# Substitutions in an antibody Fv against a HicB-like antitoxin

The target was a HicB-like antitoxin domain-containing protein from Chloroflexota, possibly a single domain of it.

Target sequence: MEFPALIDGEDGAFGVVFPDIPGVAAMGNTVEEALRNAEDALKDYAIETEVDGEELACPSPMQSVEVPEGSRVVSVSLVLPEVKVS

Starting Fv, with its heavy chain (HC) and light chain (LC) each numbered sequentially: VH: QVQLQQPGAELVKPGASVKLSCKASGYSFNFFFMNWVKQRPGQGLEWIGNILSYDGYTHYNEKFKNKATLTVDTSSSTAYMQLSSLTSDDSAVYYCANLYGEKSYWGQGTLVTVSA VL: DIVMTQAAPSVPVTPGESVSISCRSSKSVVSSSGISLLYWFLQRPGQSPQLLIYRATNRLSGVPDRFSGSGSGTAFTLRISRVEAEDVGVYYCLQNLRLRYTFGAGTKLELK

Folding the sequences together gives this model.
Amino acid sequence: MEFPALIDGEDGAFGVVFPDIPGVAAMGNTVEEALRNAEDALKDYAIETEVDGEELACPSPMQSVEVPEGSRVVSVSLVLPEVKVS
Amino acid sequence: QVQLQQPGAELVKPGASVKLSCKASGYSFNFFFMNWVKQRPGQGLEWIGNILSYDGYTHYNEKFKNKATLTVDTSSSTAYMQLSSLTSDDSAVYYCANLYGEKSYWGQGTLVTVSA
Amino acid sequence: DIVMTQAAPSVPVTPGESVSISCRSSKSVVSSSGISLLYWFLQRPGQSPQLLIYRATNRLSGVPDRFSGSGSGTAFTLRISRVEAEDVGVYYCLQNLRLRYTFGAGTKLELK
């Protein structure tokens, strides 16, 4: 699954937020680090949502996302966890 | 240069409420969590909760969910924490803080004194 | 729900000695990418906490190399070689897995 994310920052302080997923964010010193941390945050969100028995948010199309001045939209992949055998 | 500015002190009466501010500068406020931390005199650090400026989503330490209310004003890059029904146990220094990777930013703290 | 435990509330030390401060977590503080989200802070009287070690083992730029962090998963150690008078204060461990903070109770480093 691919989620749109917004990234903004400079000078070793980048933030990443997910328009479709309230309260999920990541940070990093570089764009690359921030995006890696965003992948981790998205995985953690998916795990917690599944444990709670809730459905994952549905990703919006990239072009439908409002992009605030100074930020840019990027795509962050979610690799779904293995199917559990209980 | 990242800065978190907090007023130095607040003197309040038992049973009242107080709203503490933390004005941020030098980074993209909207894309970061703001954390709040309590420290009673001579005691350790306790996490109260955080708020994501982008969407106003909050996480609370269970101990504080009925004591603290976190808000943000993105137009002024200011985070707020309201403390309600104040008692002497609420007398403490309250910090706002941001921590990510190697970056650690703390306000200087607001000393709240609850006194009759 | 993660509890951070610093078993020693204080550690007396003579300048020039080396000390270790321990921190344990009730659950793993490792992110999905294998990084221990464990931090060490020093707080001197009347000051805000100062970061020393991030991600368990990485010393912040400007922190003397006599400070080192080790451990992973649930057990962590801050080592201070050749303690100096300026090192006194309270040392806290912090975890921030999923951006929720939990502090240890602190370990006070005191000169004998």

All structures were computer models, and the effects on binding were predicted from them rather than measured.

## LC T57S

LC T57, in CDR-L2, made no consistent contact with the target. Serine was predicted to be tolerated, and the starting design remained the parent, the best design so far. The new residue did not engage the target either, so the lost methyl group probably had little to contribute.

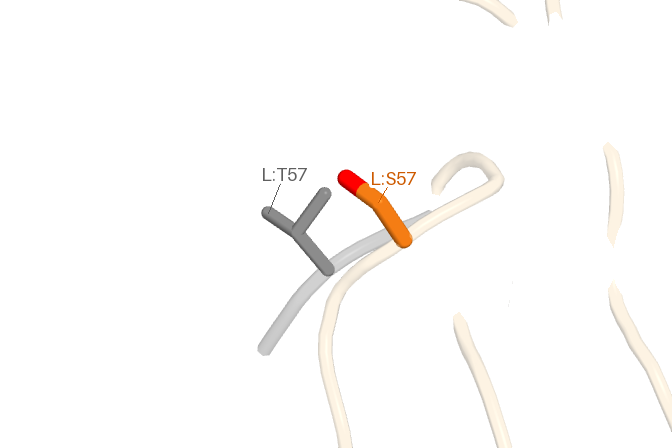
LC T57S, with the old side chain gray and the new one orange; target residues, blue in other close-ups, are too distant to appear. Only one of the repeated predictions is pictured each time, with dashes for its possible hydrogen bonds; only those that persist from model to model count as bonds in the text.

## HC Y54R + LC S33G

HC Y54, in CDR-H2, lay against target L6, V17 and P19, while LC S33, in CDR-L1, hydrogen-bonded to target D40. Predicted affinity decreased, and the pair was dropped. Arginine retained V17 and P19 but lost L6, and glycine still reached D40 through its backbone. A charged side chain may cover that nonpolar patch less well than a ring, although neither substitution was tested alone.

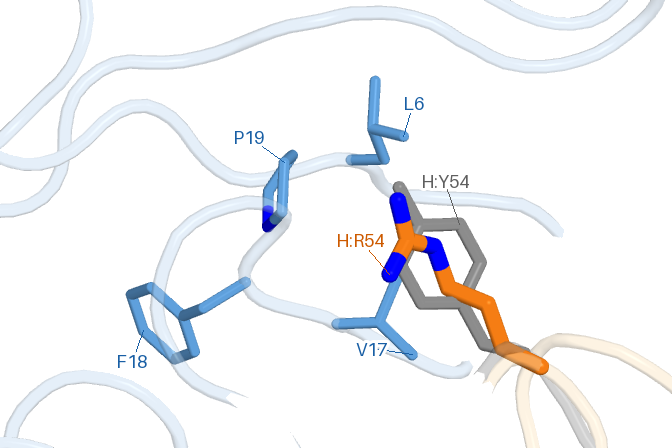
HC Y54R beside target L6, V17, F18 and P19.

## LC S32I

LC S32 hydrogen-bonded to target D40 and touched K43. The isoleucine candidate ranked level with the parent and was not kept. It gave up the hydrogen bond and rested against target K43 and D44, perhaps an even exchange of polar contact for packing.

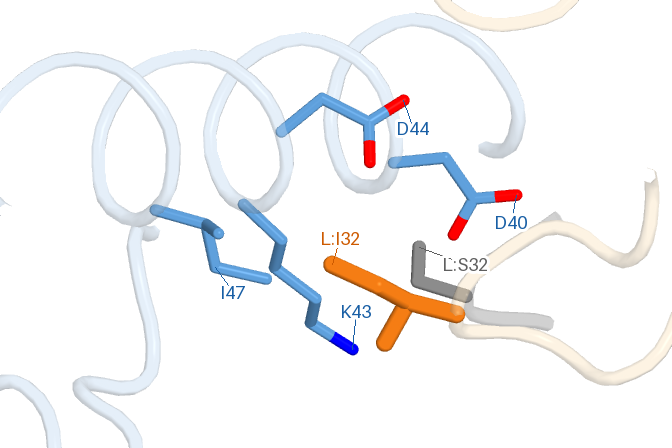
LC S32I with target D40, K43, D44 and I47.

## HC Y57F + LC T57S

HC Y57, in CDR-H2, covered target P22 and G23, whereas LC T57 had no regular partner. The pair was predicted to be neutral, and the parent stayed. Phenylalanine covered the same loop and serine remained unengaged, suggesting that the tyrosine hydroxyl was dispensable.

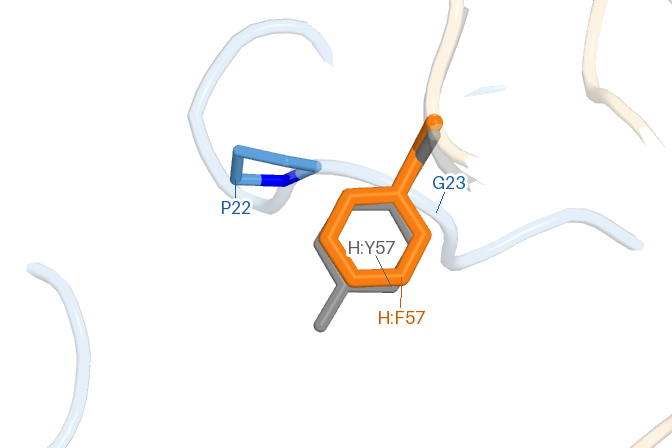
HC Y57F next to target P22 and G23.

## HC Y100D + LC L99I

HC Y100, in CDR-H3, contacted target A13 and M27, and LC L99, in CDR-L3, grazed target A25 and M27. Predicted affinity hardly moved, so neither substitution was adopted. Aspartate kept M27 but lost A13, while isoleucine only skimmed target G23, V24 and A25. The large ring seemed unnecessary in this setting.

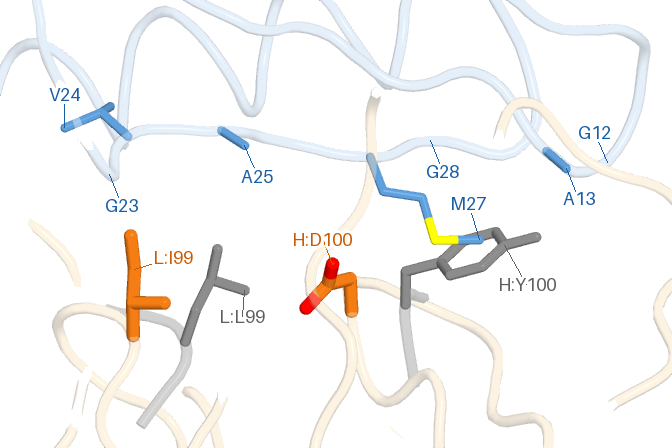
HC Y100D + LC L99I among target G12, A13, G23, V24, A25, M27 and G28.

## HC F33Y

HC F33, in CDR-H1, sat against target G23 and A25. Tyrosine was predicted to be advantageous, and this candidate became the parent. The ring kept both contacts and added a hydrogen bond to the G23 backbone. That bond was the likely benefit at this stage, since a hydroxyl can reach main-chain atoms left accessible by a glycine.

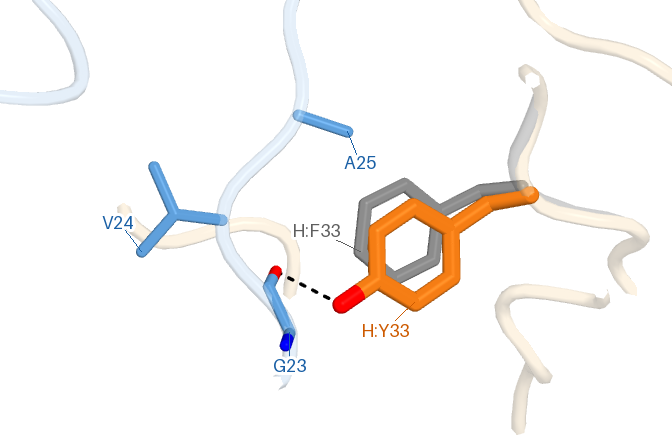
HC F33Y alongside target G23, V24 and A25.

## LC S33N + LC R98F

LC S33 hydrogen-bonded to target D40, and LC R98, in CDR-L3, formed a salt bridge with target E48. The candidate ranked about the same as the parent and was set aside. Asparagine preserved the D40 bond, while phenylalanine lay against target D44 and E48. The added packing may have offset the lost charge pair.

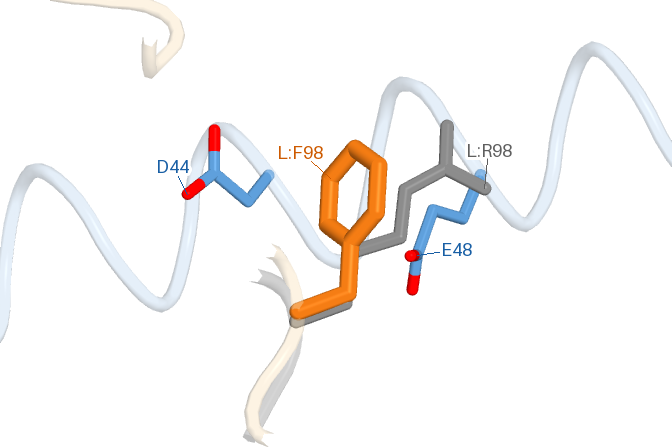
LC R98F near target D44 and E48.

## HC F32S + LC I35K

HC F32 rested on target F14, G15 and M27, while LC I35, in CDR-L1, had no lasting contact. Together the substitutions gave a predicted gain, and both were carried forward.

Serine merely brushed M27, but lysine formed a salt bridge with target D40. The neighboring bonds rearranged, with LC S33 switching from D40 to target D44 and LC S32 losing a bond to D44. A positive charge facing this acidic helix plausibly outweighed the lost aromatic packing, though the two effects were never separated.

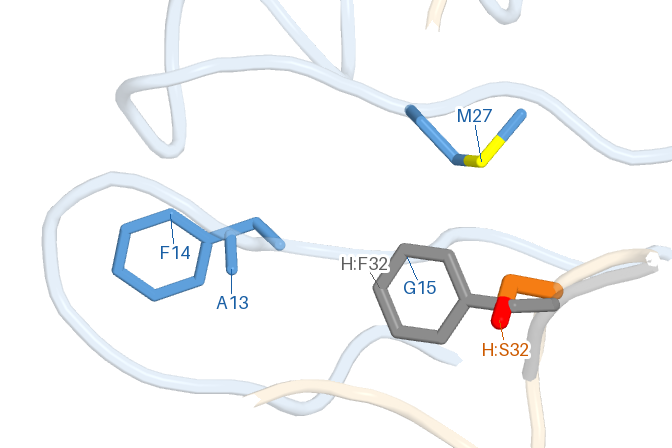
HC F32S with target A13, F14, G15 and M27.

## HC K103N

HC K103, in CDR-H3, leaned on target N29. Asparagine left predicted affinity essentially unchanged and was not retained. The shorter side chain scarcely reached N29, which suggested that this contact contributed little.

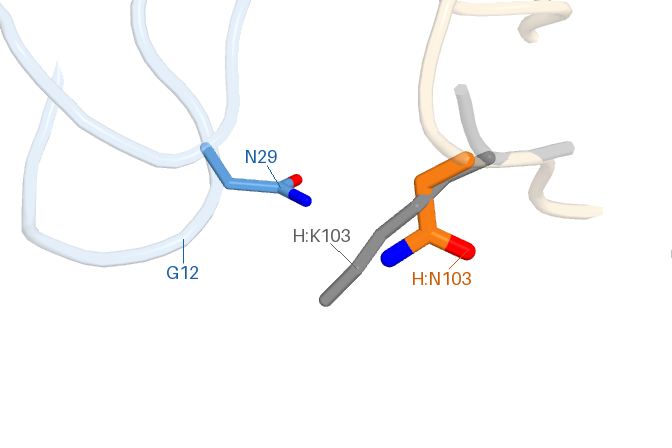
HC K103N beside target G12 and N29.

## HC L52Q + HC Y100K

HC L52, in CDR-H2, contacted target G23 and A25, and HC Y100 lay on target M27. The predicted loss was large, and the parent stood.

Glutamine made only glancing contact with target V17 and A25. Lysine formed a salt bridge with target D8 and touched A13, F14 and M27, but the Fv shifted on the target, and CDR-L1 lost contacts with target D44 and I47. A polar amide may have suited the leucine's nonpolar site poorly, or the lysine may have drawn the binder out of position.

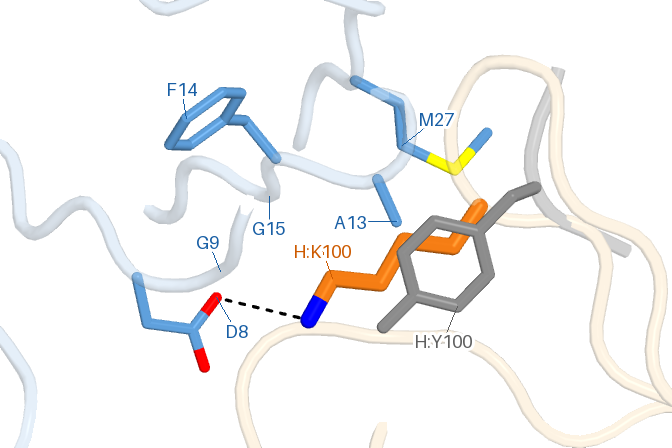
HC Y100K, with the old binder superposed on the new pose, among target D8, G9, A13, F14, G15 and M27.

## HC Y57W + HC K103A

HC Y57 lay over target P22 and G23, and HC K103 touched target N29. This combination was predicted to be tolerated but did not replace the parent. Tryptophan met the same loop residues, and alanine all but lost N29. The loop apparently accepted any of the aromatic rings tried, without rewarding extra size.

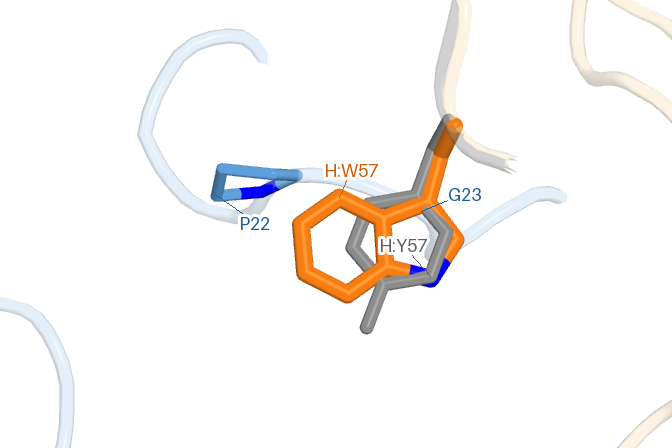
HC Y57W against target P22 and G23.

## HC Y54Q + HC D55Q

HC Y54 covered target L6, V17 and P19, and HC D55 hydrogen-bonded to the backbone of target G23. The candidate ranked worse and was discarded. HC Q55 preserved the backbone bond, whereas HC Q54 kept only a faint contact with V17. As with the earlier arginine, losing the ring was the likelier cause, though again a second substitution was present.

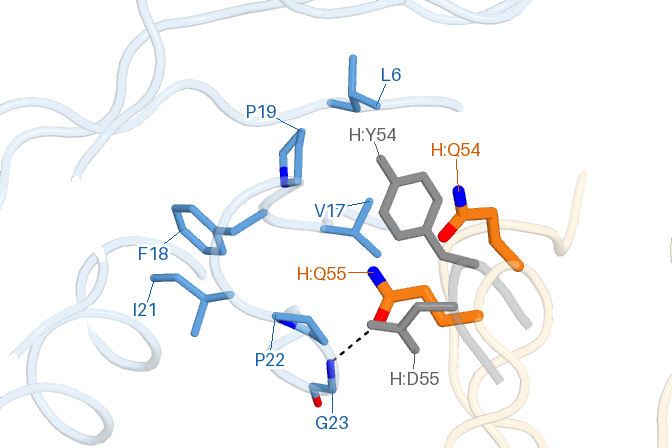
HC Y54Q + HC D55Q with target L6, V17, F18, P19, I21, P22 and G23.

## LC S33M

LC S33 touched target D40 and bonded to D44 through both its side chain and its backbone. Methionine brought neither a predicted gain nor a loss, so serine stayed. The backbone bond survived, and packing against target D40 and K43 may have compensated for the missing hydroxyl.

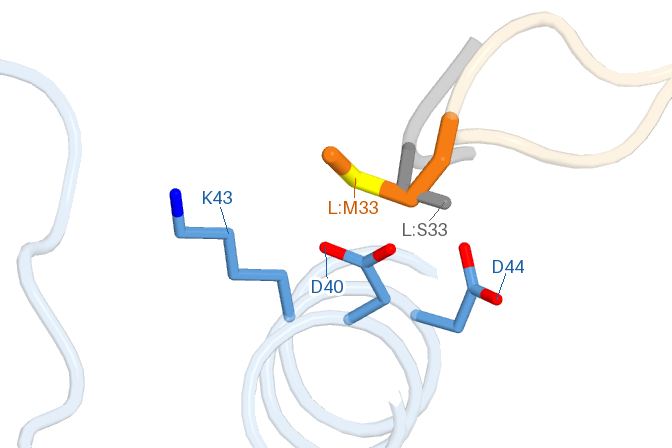
LC S33M near target D40, K43 and D44.

## HC N30R + LC S32G

HC N30, in CDR-H1, only just reached target D8. LC S32 lay against target D44 and I47, with a backbone hydrogen bond to D44. Predicted affinity increased, making this candidate the parent.

Arginine formed a salt bridge with D8 and a hydrogen bond to the backbone of target E69. Glycine shed the serine's packing but kept its backbone bond, and LC S31 gained a bond to D44. The arginine's charge and reach offered one explanation, and a more pliable CDR-L1 another.

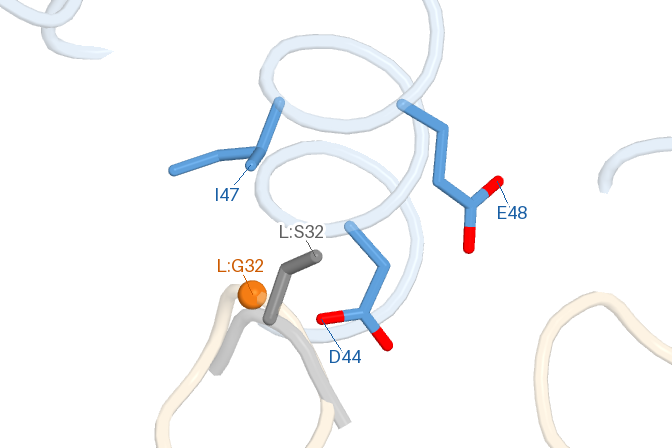
LC S32G beside target D44, I47 and E48.

## HC Y33F

HC Y33 contacted target G23 and A25 and hydrogen-bonded to the G23 backbone. Reverting to phenylalanine was predicted to be tolerated, although the parent kept tyrosine. The packing persisted without the bond, so the hydroxyl seemed to matter less than when it was introduced. New CDR-H3 contacts with target M27, G28 and N29 may have made up the difference.

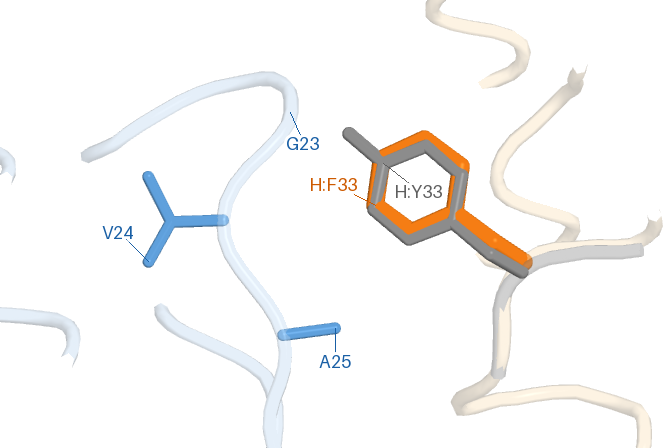
HC Y33F with target G23, V24 and A25.

## HC L52V

HC L52 nestled against target V17, G23 and A25. Valine was predicted to be damaging and was rejected. It reached only G23, and nearby HC Y33 lost both its packing and its hydrogen bond there. Because valine is also nonpolar, this site probably needed the length and shape of leucine as well, consistent with the earlier glutamine-containing candidate.

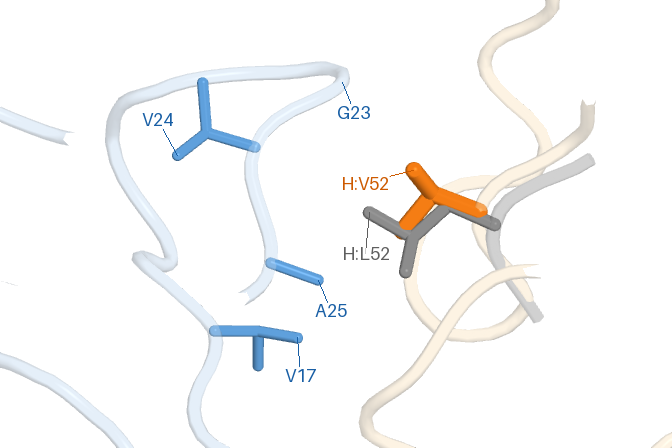
HC L52V among target V17, G23, V24 and A25.

## HC Y33F + HC K103H

HC Y33 bonded to target G23 and touched A25, while HC K103 in this parent both contacted and hydrogen-bonded to target N29. The candidate ranked alongside the parent, which was retained. Phenylalanine again kept its packing without the bond, and histidine settled against target M27 and G28. HC E102 picked up a bond to N29, possibly standing in for the lysine.

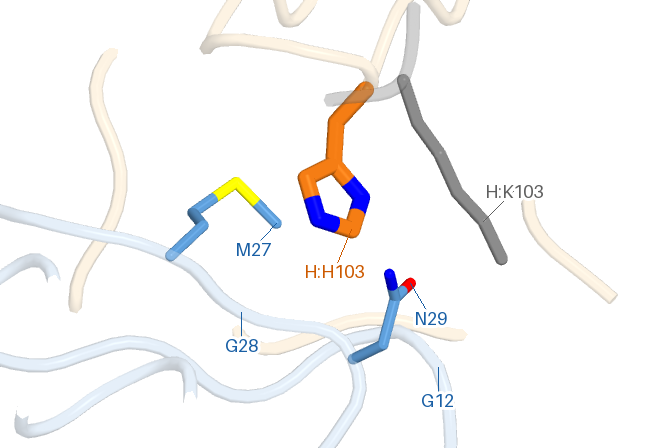
HC K103H near target G12, M27, G28 and N29.

## HC Y33F + HC Y105F

HC Y33 held the same site at target G23 and A25, and HC Y105, in CDR-H3, lightly brushed target G12. Predicted affinity stayed about level, and neither substitution was taken up. HC F33 packed without the backbone bond, HC F105 had no persistent contact, and HC E102 again bonded to target N29. Neither hydroxyl appeared essential here.

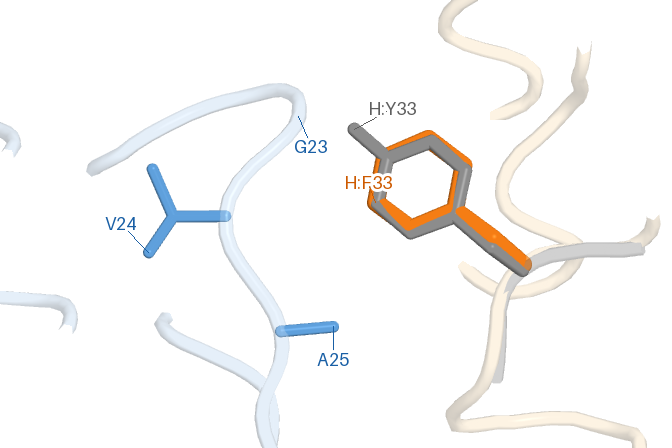
HC Y33F next to target G23, V24 and A25.

## What the predictions favored

The best design came from the HC N30R + LC S32G candidate and ranked far better than the start, with a confidently modelled interface. In full, it carried HC N30R + HC F32S + HC F33Y + LC S32G + LC I35K.

Final sequence: VH: QVQLQQPGAELVKPGASVKLSCKASGYSFRFSYMNWVKQRPGQGLEWIGNILSYDGYTHYNEKFKNKATLTVDTSSSTAYMQLSSLTSDDSAVYYCANLYGEKSYWGQGTLVTVSA VL: DIVMTQAAPSVPVTPGESVSISCRSSKSVVSGSGKSLLYWFLQRPGQSPQLLIYRATNRLSGVPDRFSGSGSGTAFTLRISRVEAEDVGVYYCLQNLRLRYTFGAGTKLELK

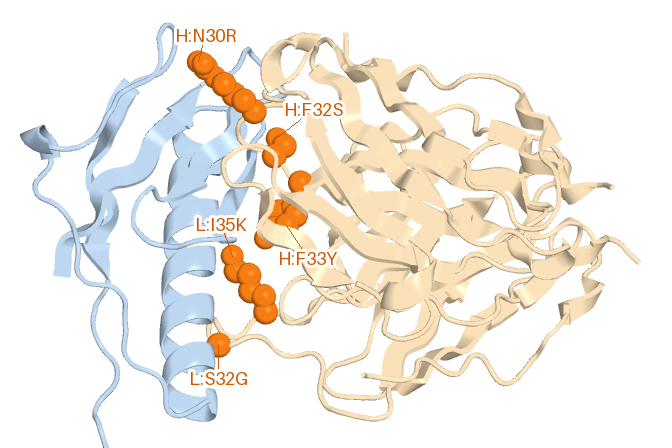
The whole final complex, with the target pale blue, the binder pale orange and the side chains that differ from the start as orange spheres.

The predictions favored nonpolar heavy-chain side chains over the target's strands and adjoining loop. The clearest case was leucine at HC 52, spanning target V17, G23 and A25. Paired substitutions also pointed to an aromatic ring at HC 54, over target L6, V17 and P19. HC F31 packed broadly across the strands but was never varied. HC 57 accepted phenylalanine, tyrosine or tryptophan, and HC 33 took either of the first two, with tyrosine ahead only in the starting background.

Around this core, the predictions favored positive charges facing target acids, with HC R30 at D8 and LC K35 at D40, although each arrived with a second substitution. CDR-L1 bonded to target D44 partly through its backbone, which may explain its tolerance of different side chains. HC 103 was also permissive.

The changes to avoid were shortening HC L52 and, on the evidence of paired substitutions, putting polar or charged residues at HC 52 or HC 54. A new salt bridge did not prevent a large predicted loss when it came with looser core packing and a shifted pose.